# Shaping a minibinder for a head decoration protein

The target is a head decoration protein from Oxalobacteraceae.

Target sequence: MTDYTKAAARADASLRRKGGLVTLRRETQPDYDPGTGGPVPGTGGQADYIGTGVKLNYNQDDIDGTLIKQGDQQLLLSPLQRDGTKMPTPSTSDTVLIGAKAYTIADVINLEPTDVALLYTLQLRGV

Starting binder sequence: SRKEETFEVRVSEDDDEPDDAIDEAFDKMLDYIGENPSMRIDPYVDEDPDDGTFYLRFAIYFNE

A model of the two together, with the target as the first chain:
Amino acid sequence: MTDYTKAAARADASLRRKGGLVTLRRETQPDYDPGTGGPVPGTGGQADYIGTGVKLNYNQDDIDGTLIKQGDQQLLLSPLQRDGTKMPTPSTSDTVLIGAKAYTIADVINLEPTDVALLYTLQLRGV
Amino acid sequence: SRKEETFEVRVSEDDDEPDDAIDEAFDKMLDYIGENPSMRIDPYVDEDPDDGTFYLRFAIYFNE
């Protein structure tokens, strides 16, 4: 059996050598508690997934004003979180945090040739 | 002016060390990044439907 699952760990190790801390932030709806008539405390809200990424600046030749806009940045995001668990596949509804800055996600491209993600490529846009 | 580099790494389930090919592709990609922080990378996969072979391809666009 060909084991491509180790490839994600290899990609993560390479990104850790060059990249920095990146947080993927996802909003979830809280659970409902019929006993109180309100949300269950500690459910819903934000989920943060801490991983590794490399942020790149688009060059001026790439900026076309429609698909890639001035100020957009590309993020190469590890398929694993810092704790070694899977980084959830990002969606355009997630938020990316790098340092003190927040970004929206304009596009996501998954590199997953065998159903194992090896890299997420995100187009980031400033909030 | 804008420059373009493209490289590929063939990965097959028949290869002795398919993880090493993937590792090499990522190291090469990251070496380009270390040398040119203003770049765009378009990774993609071409799969051969008949034999489980795929190609990791990286089109890299940067200015000199």

All structures and binding effects here are model predictions, and experiments might show something different.

## The binder's helix and its surroundings

What happens when D16P puts a rigid proline into the loop before the binder's helix? The mutation is predicted to be tolerated, without gain, so the starting design remains the current lead. Neither Asp16 nor Pro16 keeps hold of the target, and a backbone hydrogen bond between binder Glu13 and target Thr2 disappears at no apparent cost.

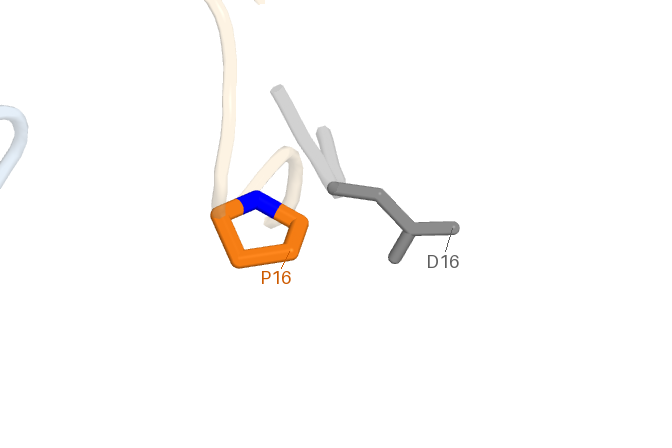
D16P, with no target residue near enough to draw; close-ups show the old side chain in gray, the new one in orange and target residues in blue. These views use one predicted model apiece and draw its polar contacts as dashes; the description keeps to bonds found in a majority of the models.

How does the helix take M29L, which trades a flexible hydrophobic side chain for a branched one? The variant comes out level in the prediction and is not kept. Met29 rests against target Leu76 and Leu119, whereas Leu29 only grazes Leu76. New contacts elsewhere, including a salt bridge from binder Asp19 to target Arg10, may offset the lost packing.

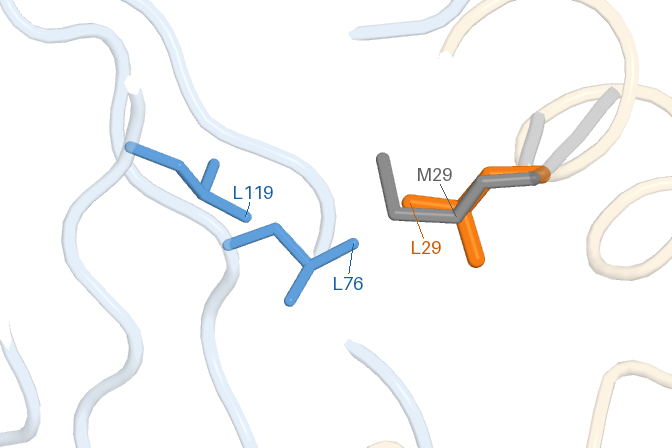
M29L, shown with target Leu76 and Leu119.

What about D20I, which removes a negative charge from the helix? It is computed to be neutral, and the current lead stands. Asp20 forms a salt bridge with target Arg10, while Ile20 finds no lasting partner. The bridge may be dispensable because binder Asp23 also pairs with that arginine.

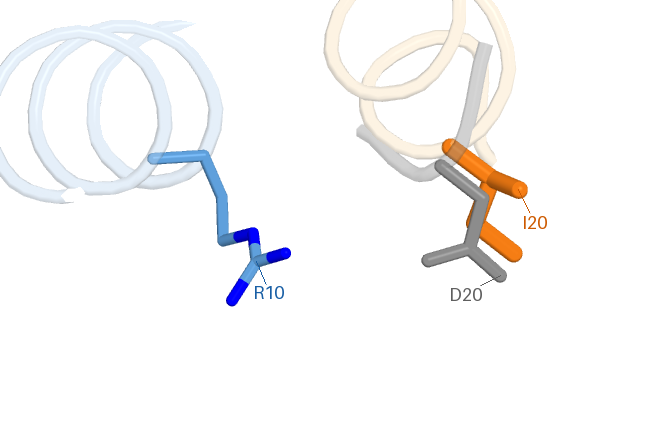
D20I beside target Arg10.

How do two helix mutations, I22L and M29Q, fare together? The pair is disfavored by the calculation and set aside. Ile22 lies against target Ala7 and Leu118, and Met29 against Leu76 and Leu119, but the variant cannot be placed reliably on the target. Altered branching or a polar amide could suit this hydrophobic surface poorly, and the trial does not separate the two.

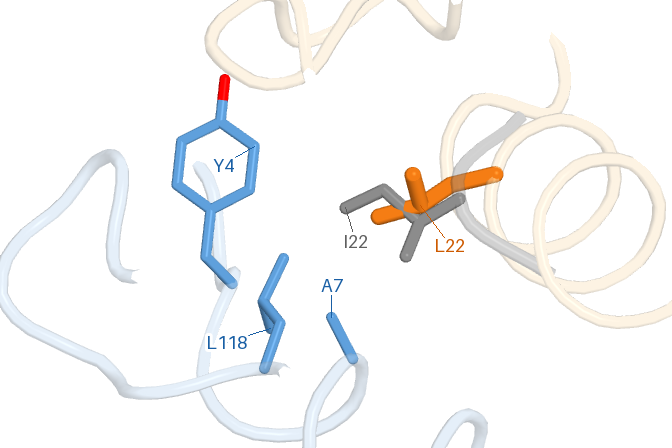
I22L, with the variant laid onto the earlier design's pose, near target Tyr4, Ala7 and Leu118.

## The sheet and the start of the helix

What follows when F54R replaces an aromatic ring with a charged side chain on the third strand? The prediction is about unchanged, so Phe54 stays. Its ring meets target Tyr4, Pro113 and Thr114, whereas Arg54 hydrogen bonds to the backbone of Pro113. Further hydrogen bonds appear at target Thr2 and Asn59, suggesting a roughly even trade of packing for polar contacts.

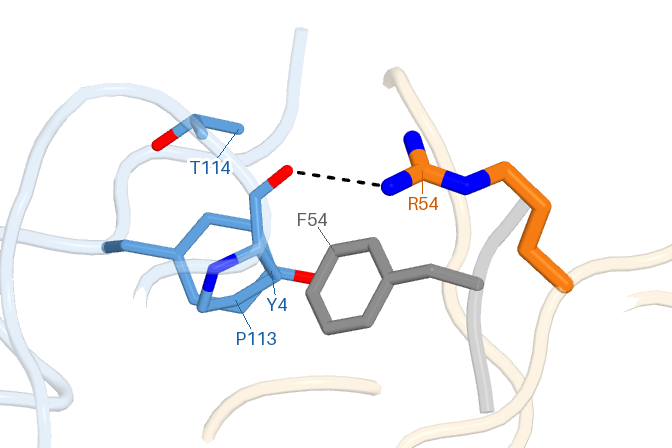
F54R with target Tyr4, Pro113 and Thr114.

What if R2M on the first strand, D19A on the helix and P43A on the second strand arrive together? This design comes out ahead in the prediction and becomes the current lead. Met2 gives up the arginine's salt bridge to target Asp62 and lies against Asn59 and Asp61. Ala19 nestles against target Lys6, Ala7 and Arg10, where Asp19 met only Lys6. Ala43 merely brushes target Ile109, Leu111 and Leu119, where Pro43 pressed on Leu111, Leu119 and Thr121.

Binder Phe26 also gains packing with target Leu111, Ile41 reaches target Leu76, and Glu17 forms a salt bridge with target Lys6. Smaller side chains may let the surfaces settle together, though no single mutation can take the credit.

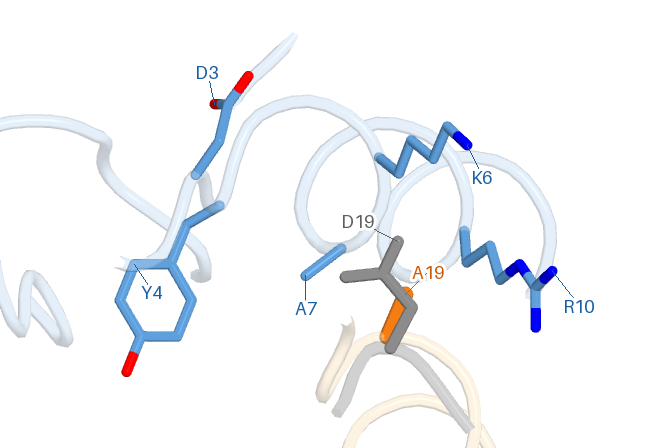
D19A among target Asp3, Tyr4, Lys6, Ala7 and Arg10.

Back in the loop before the helix, what does D15H do? It is computed to be unfavorable and is dropped. Asp15 only skims target Thr2 and His15 has no stable contact, so the local change explains little. The cost may be indirect: the binder loses its Glu17 bridge to target Lys6, along with packing from Phe26 to target Leu111 and from Met29 to target Leu119.

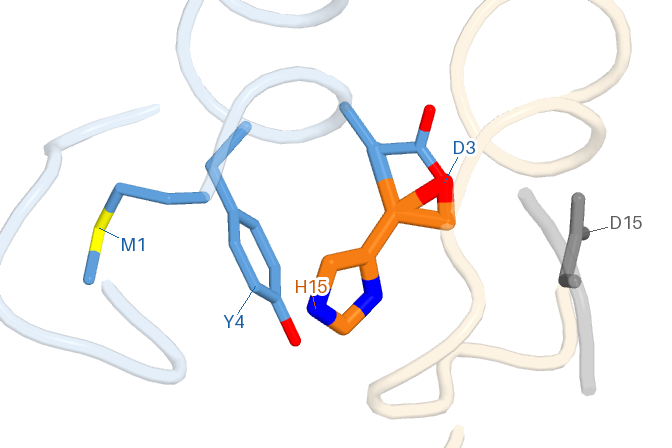
D15H, with the old binder laid onto the new pose, near target Met1, Asp3 and Tyr4.

How does the sheet respond to A43L, L56I and Y61W? The combination is predicted to be severely damaging, and none of it is kept. In the current lead, Ala43 sits lightly by target Leu111, binder Leu56 covers target Leu111 and Pro113, and Tyr61 has a backbone hydrogen bond with target Asn59. The variant has no dependable bound structure. Crowding at position 43 is plausible, but either of the other mutations could be responsible.

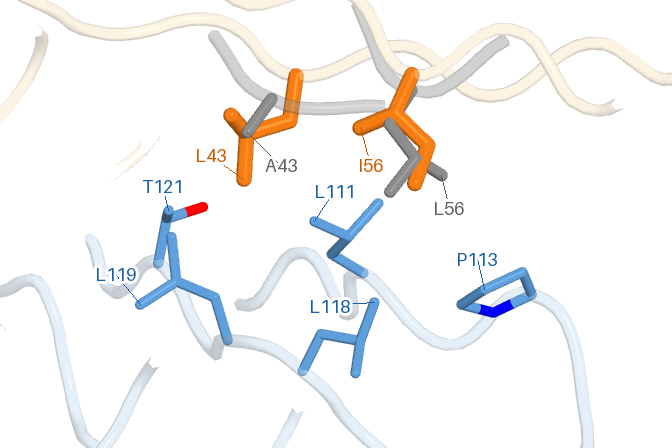
A43L and L56I with target Leu111, Pro113, Leu118, Leu119 and Thr121.

Where does the design stand if A19D restores the helix aspartate and R40K swaps basic residues on the second strand? It comes out behind in the prediction, so Ala19 and Arg40 remain. Asp19 keeps contact with target Lys6 and Arg10 but loses Ala7. Lys40 still lies against target Tyr58 and Asp62, yet lacks the salt bridge to Asp62. Either loss could matter, and equal charge evidently need not mean equal geometry.

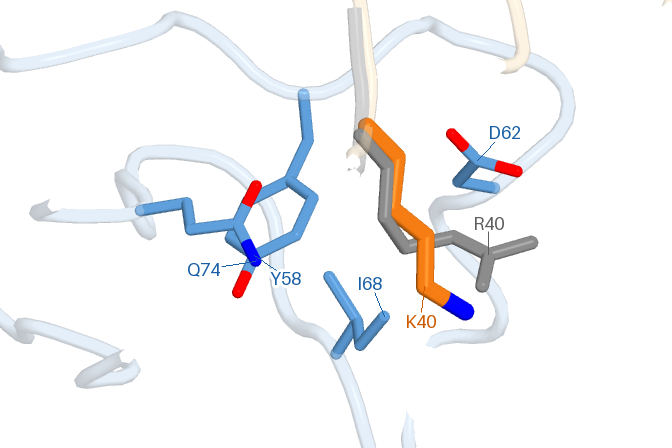
R40K with target Tyr58, Asp62, Ile68 and Gln74.

And if the second strand takes R40D and A43I? The calculation strongly disfavors the pair, leaving the current lead in place. No trustworthy pose emerges, so any explanation rests on the old contacts. Asp40 would put a negative charge by target Asp62, the arginine's former partner, while Ile43 would add bulk near target Ile109, Leu111 and Leu119.

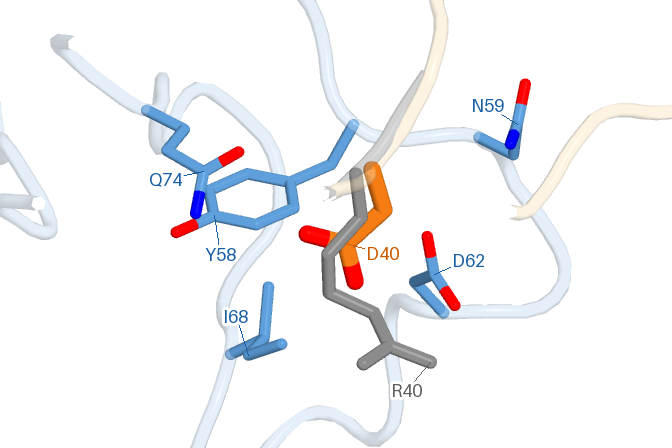
R40D, with the variant laid onto the earlier design's pose, near target Tyr58, Asn59, Asp62, Ile68 and Gln74.

What comes of restoring the first strand's arginine with M2R while making L56N on the third? Together they are computed to be unfavorable, and both are discarded. Arg2 does not hold the contacts that Met2 makes with target Asn59 and Asp61. Binder Asn56 keeps the leucine's contact with target Leu111 but loses Pro113. An amide probably suits that nonpolar patch less well, although its effect is not isolated.

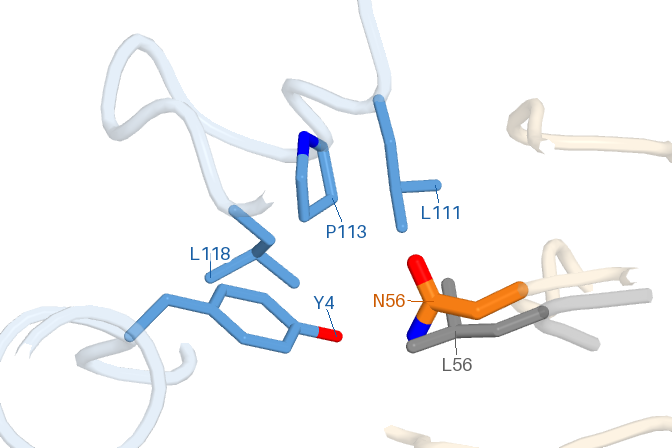
L56N with target Tyr4, Leu111, Pro113 and Leu118.

## The second and third strands

What is the effect of P37L, in the loop after the helix, combined with I41S on the second strand? The variant comes out far behind in the prediction and is not adopted. Pro37 hardly reaches target Asn57, but Ile41 packs against target Leu56 and Leu76 and has a backbone hydrogen bond with Gln74. Losing that hydrophobic cover is a likely cause, though the variant's placement is too uncertain to check.

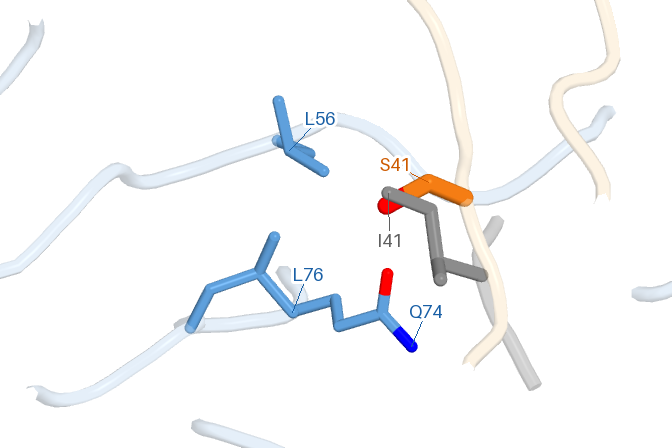
I41S with target Leu56, Gln74 and Leu76.

On the same strand, how do M39H and I41V compare? They are predicted to be advantageous, and both enter the current lead. Met39 touches target Leu56 and pairs backbone to backbone with Asn57. His39 instead lies against target Tyr58, Asn59 and Asp62, hydrogen bonding to the latter two. Val41 preserves the isoleucine's packing and backbone bond. The histidine's fit to this polar patch may explain the gain, but the valine could contribute too.

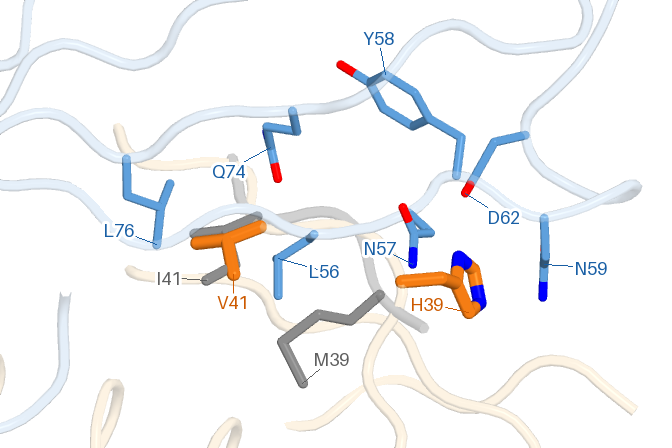
M39H and I41V with target Leu56, Asn57, Tyr58, Asn59, Asp62, Gln74 and Leu76.

What happens when F54V alone shrinks a side chain on the third strand? The mutation is favored by the calculation and carried forward. Phe54 packs against target Tyr4 and Pro113, which Val54 scarcely reaches, so the local contacts do not explain the gain. Valine generally suits strands and may allow a small adjustment: binder Asp15 gains a backbone hydrogen bond with target Thr2, and binder Asp23 a salt bridge with target Arg10.

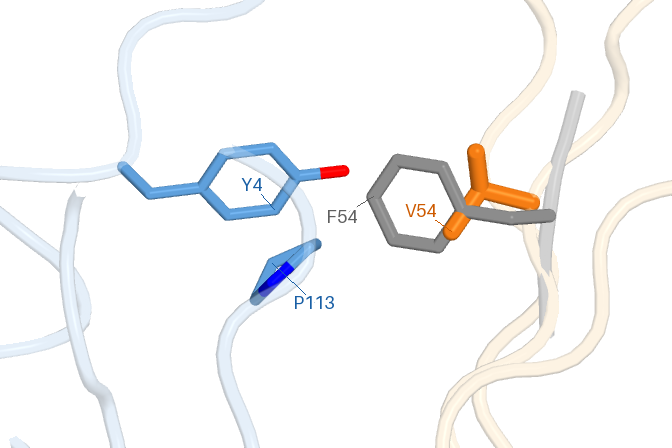
F54V beside target Tyr4 and Pro113.

## The helix face and the rim

How does the design fare with S12R in the first loop and F26N in the middle of the helix? The pair is computed to be highly unfavorable and is rejected. Binder residue 12 only brushes target Thr2 in either form. Phe26, however, spans target Ala11, Leu111, Leu118 and Leu119, while Asn26 just grazes Ala11. Vacating this hydrophobic pocket is the likelier cause.

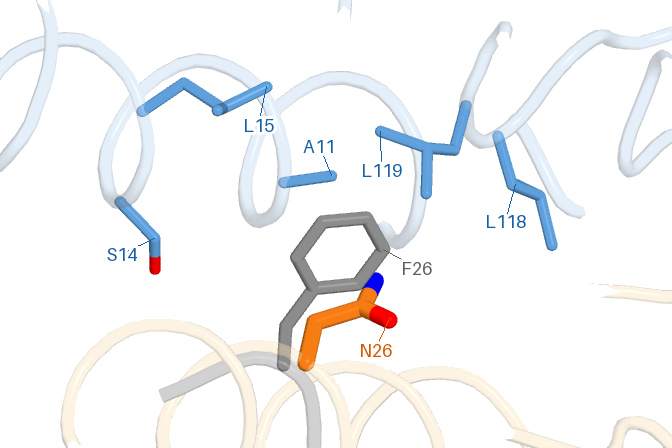
F26N with target Ala11, Ser14, Leu15, Leu118 and Leu119.

What about I33T, late in the helix, with N63D on the third strand? These are predicted to be very damaging, and the current lead is retained. Ile33 lightly touches target Val54, Leu56 and Leu76, of which Thr33 keeps only Leu56. Asp63 loses the asparagine's hydrogen bond to target Asn59, and binder His39 loses its packing against target Asp62. Reduced hydrophobic cover and a new negative charge near target Asp61 may both contribute.

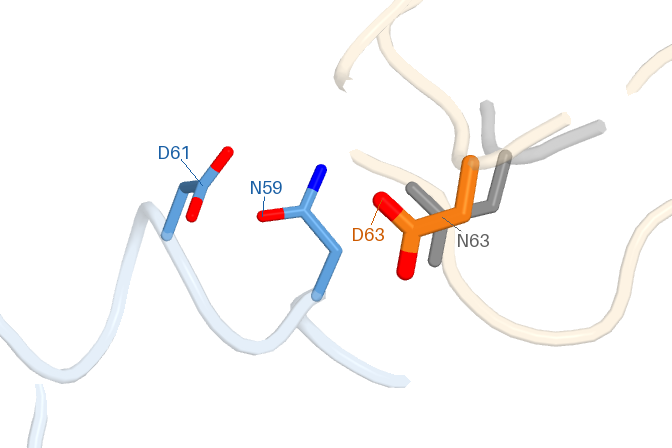
N63D beside target Asn59 and Asp61.

Where do F26V on the helix and S38L in the following loop leave the design? It is heavily disfavored by the calculation, and neither mutation is kept. Ser38 has only a glancing contact with target Leu56, whereas Phe26 fills the pocket between target Ala11 and the nearby leucines. Valine is hydrophobic but may be too short for that job, an inference made without a reliable structure of the new complex.

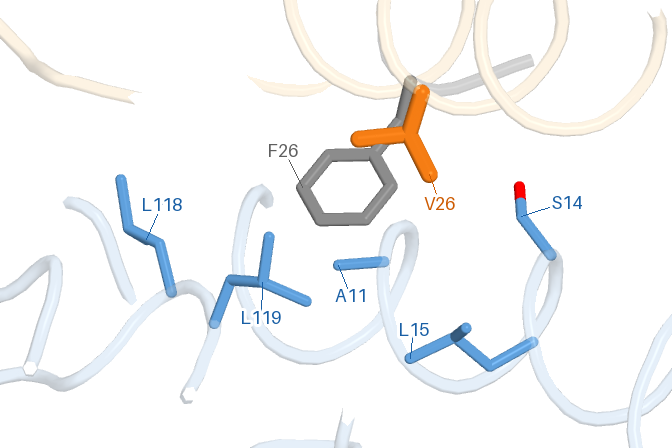
F26V with target Ala11, Ser14, Leu15, Leu118 and Leu119.

What if D23Q and D27E lengthen two polar side chains on the helix? The pair is computed to be favorable and joins the current lead. Asp23 has a salt bridge with target Arg10 and a hydrogen bond to Ser14. Gln23 gives these up, but hydrogen bonds to Arg10 and still packs against it. Glu27 keeps the aspartate's hydrogen bond to target Ser14 and salt bridge to Arg17, while binder Ala19 regains contact with target Arg10. Longer side chains may reach these partners more comfortably, though the contacts alone do not settle it.

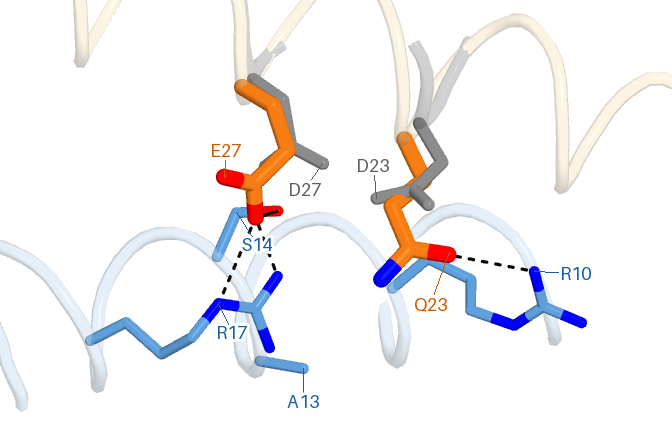
D23Q and D27E with target Arg10, Ala13, Ser14 and Arg17.

## The whole interface

The best design carries R2M, D19A, D23Q, D27E, M39H, I41V, P43A and F54V. It comes out far ahead of the starting design in the prediction, and its interface is modelled with confidence.

Final binder sequence: SMKEETFEVRVSEDDDEPADAIQEAFEKMLDYIGENPSHRVDAYVDEDPDDGTVYLRFAIYFNE

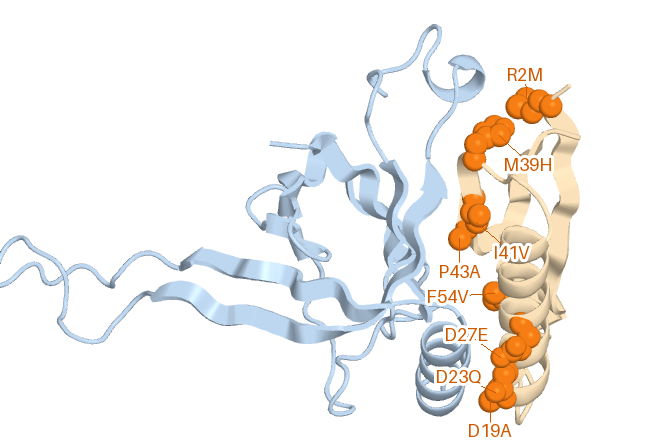
The final complex, with the target in pale blue, the binder in pale orange and side chains that differ from the start as orange spheres.

So what does this target want from a binder? The predictions favor a hydrophobic center, with a large ring at binder position 26 against target Ala11, Leu111, Leu118 and Leu119. Around it they favor aliphatic side chains: binder Ile33 and Val41 by target Leu56, and binder Leu56 by target Pro113. Small residues appear to suit binder positions 19 and 43, and valine is preferred to phenylalanine at 54, the only gain traced to a single mutation.

Two polar patches flank this center. On one side, the predictions favor binder His39 and Arg40 facing target Tyr58, Asn59 and Asp62. On the other, they favor hydrogen bonding and acidic side chains, binder Gln23 and Glu27, facing target Arg10, Ser14 and Arg17.

The calculation disfavors histidine at binder position 15. It also disfavors designs that shrink Phe26, put polar residues at 33, 41 or 56, place leucine or isoleucine at 43, replace Arg40 with lysine or aspartate, or make position 63 acidic. These latter warnings all come from combined mutations, so the share of each remains an inference.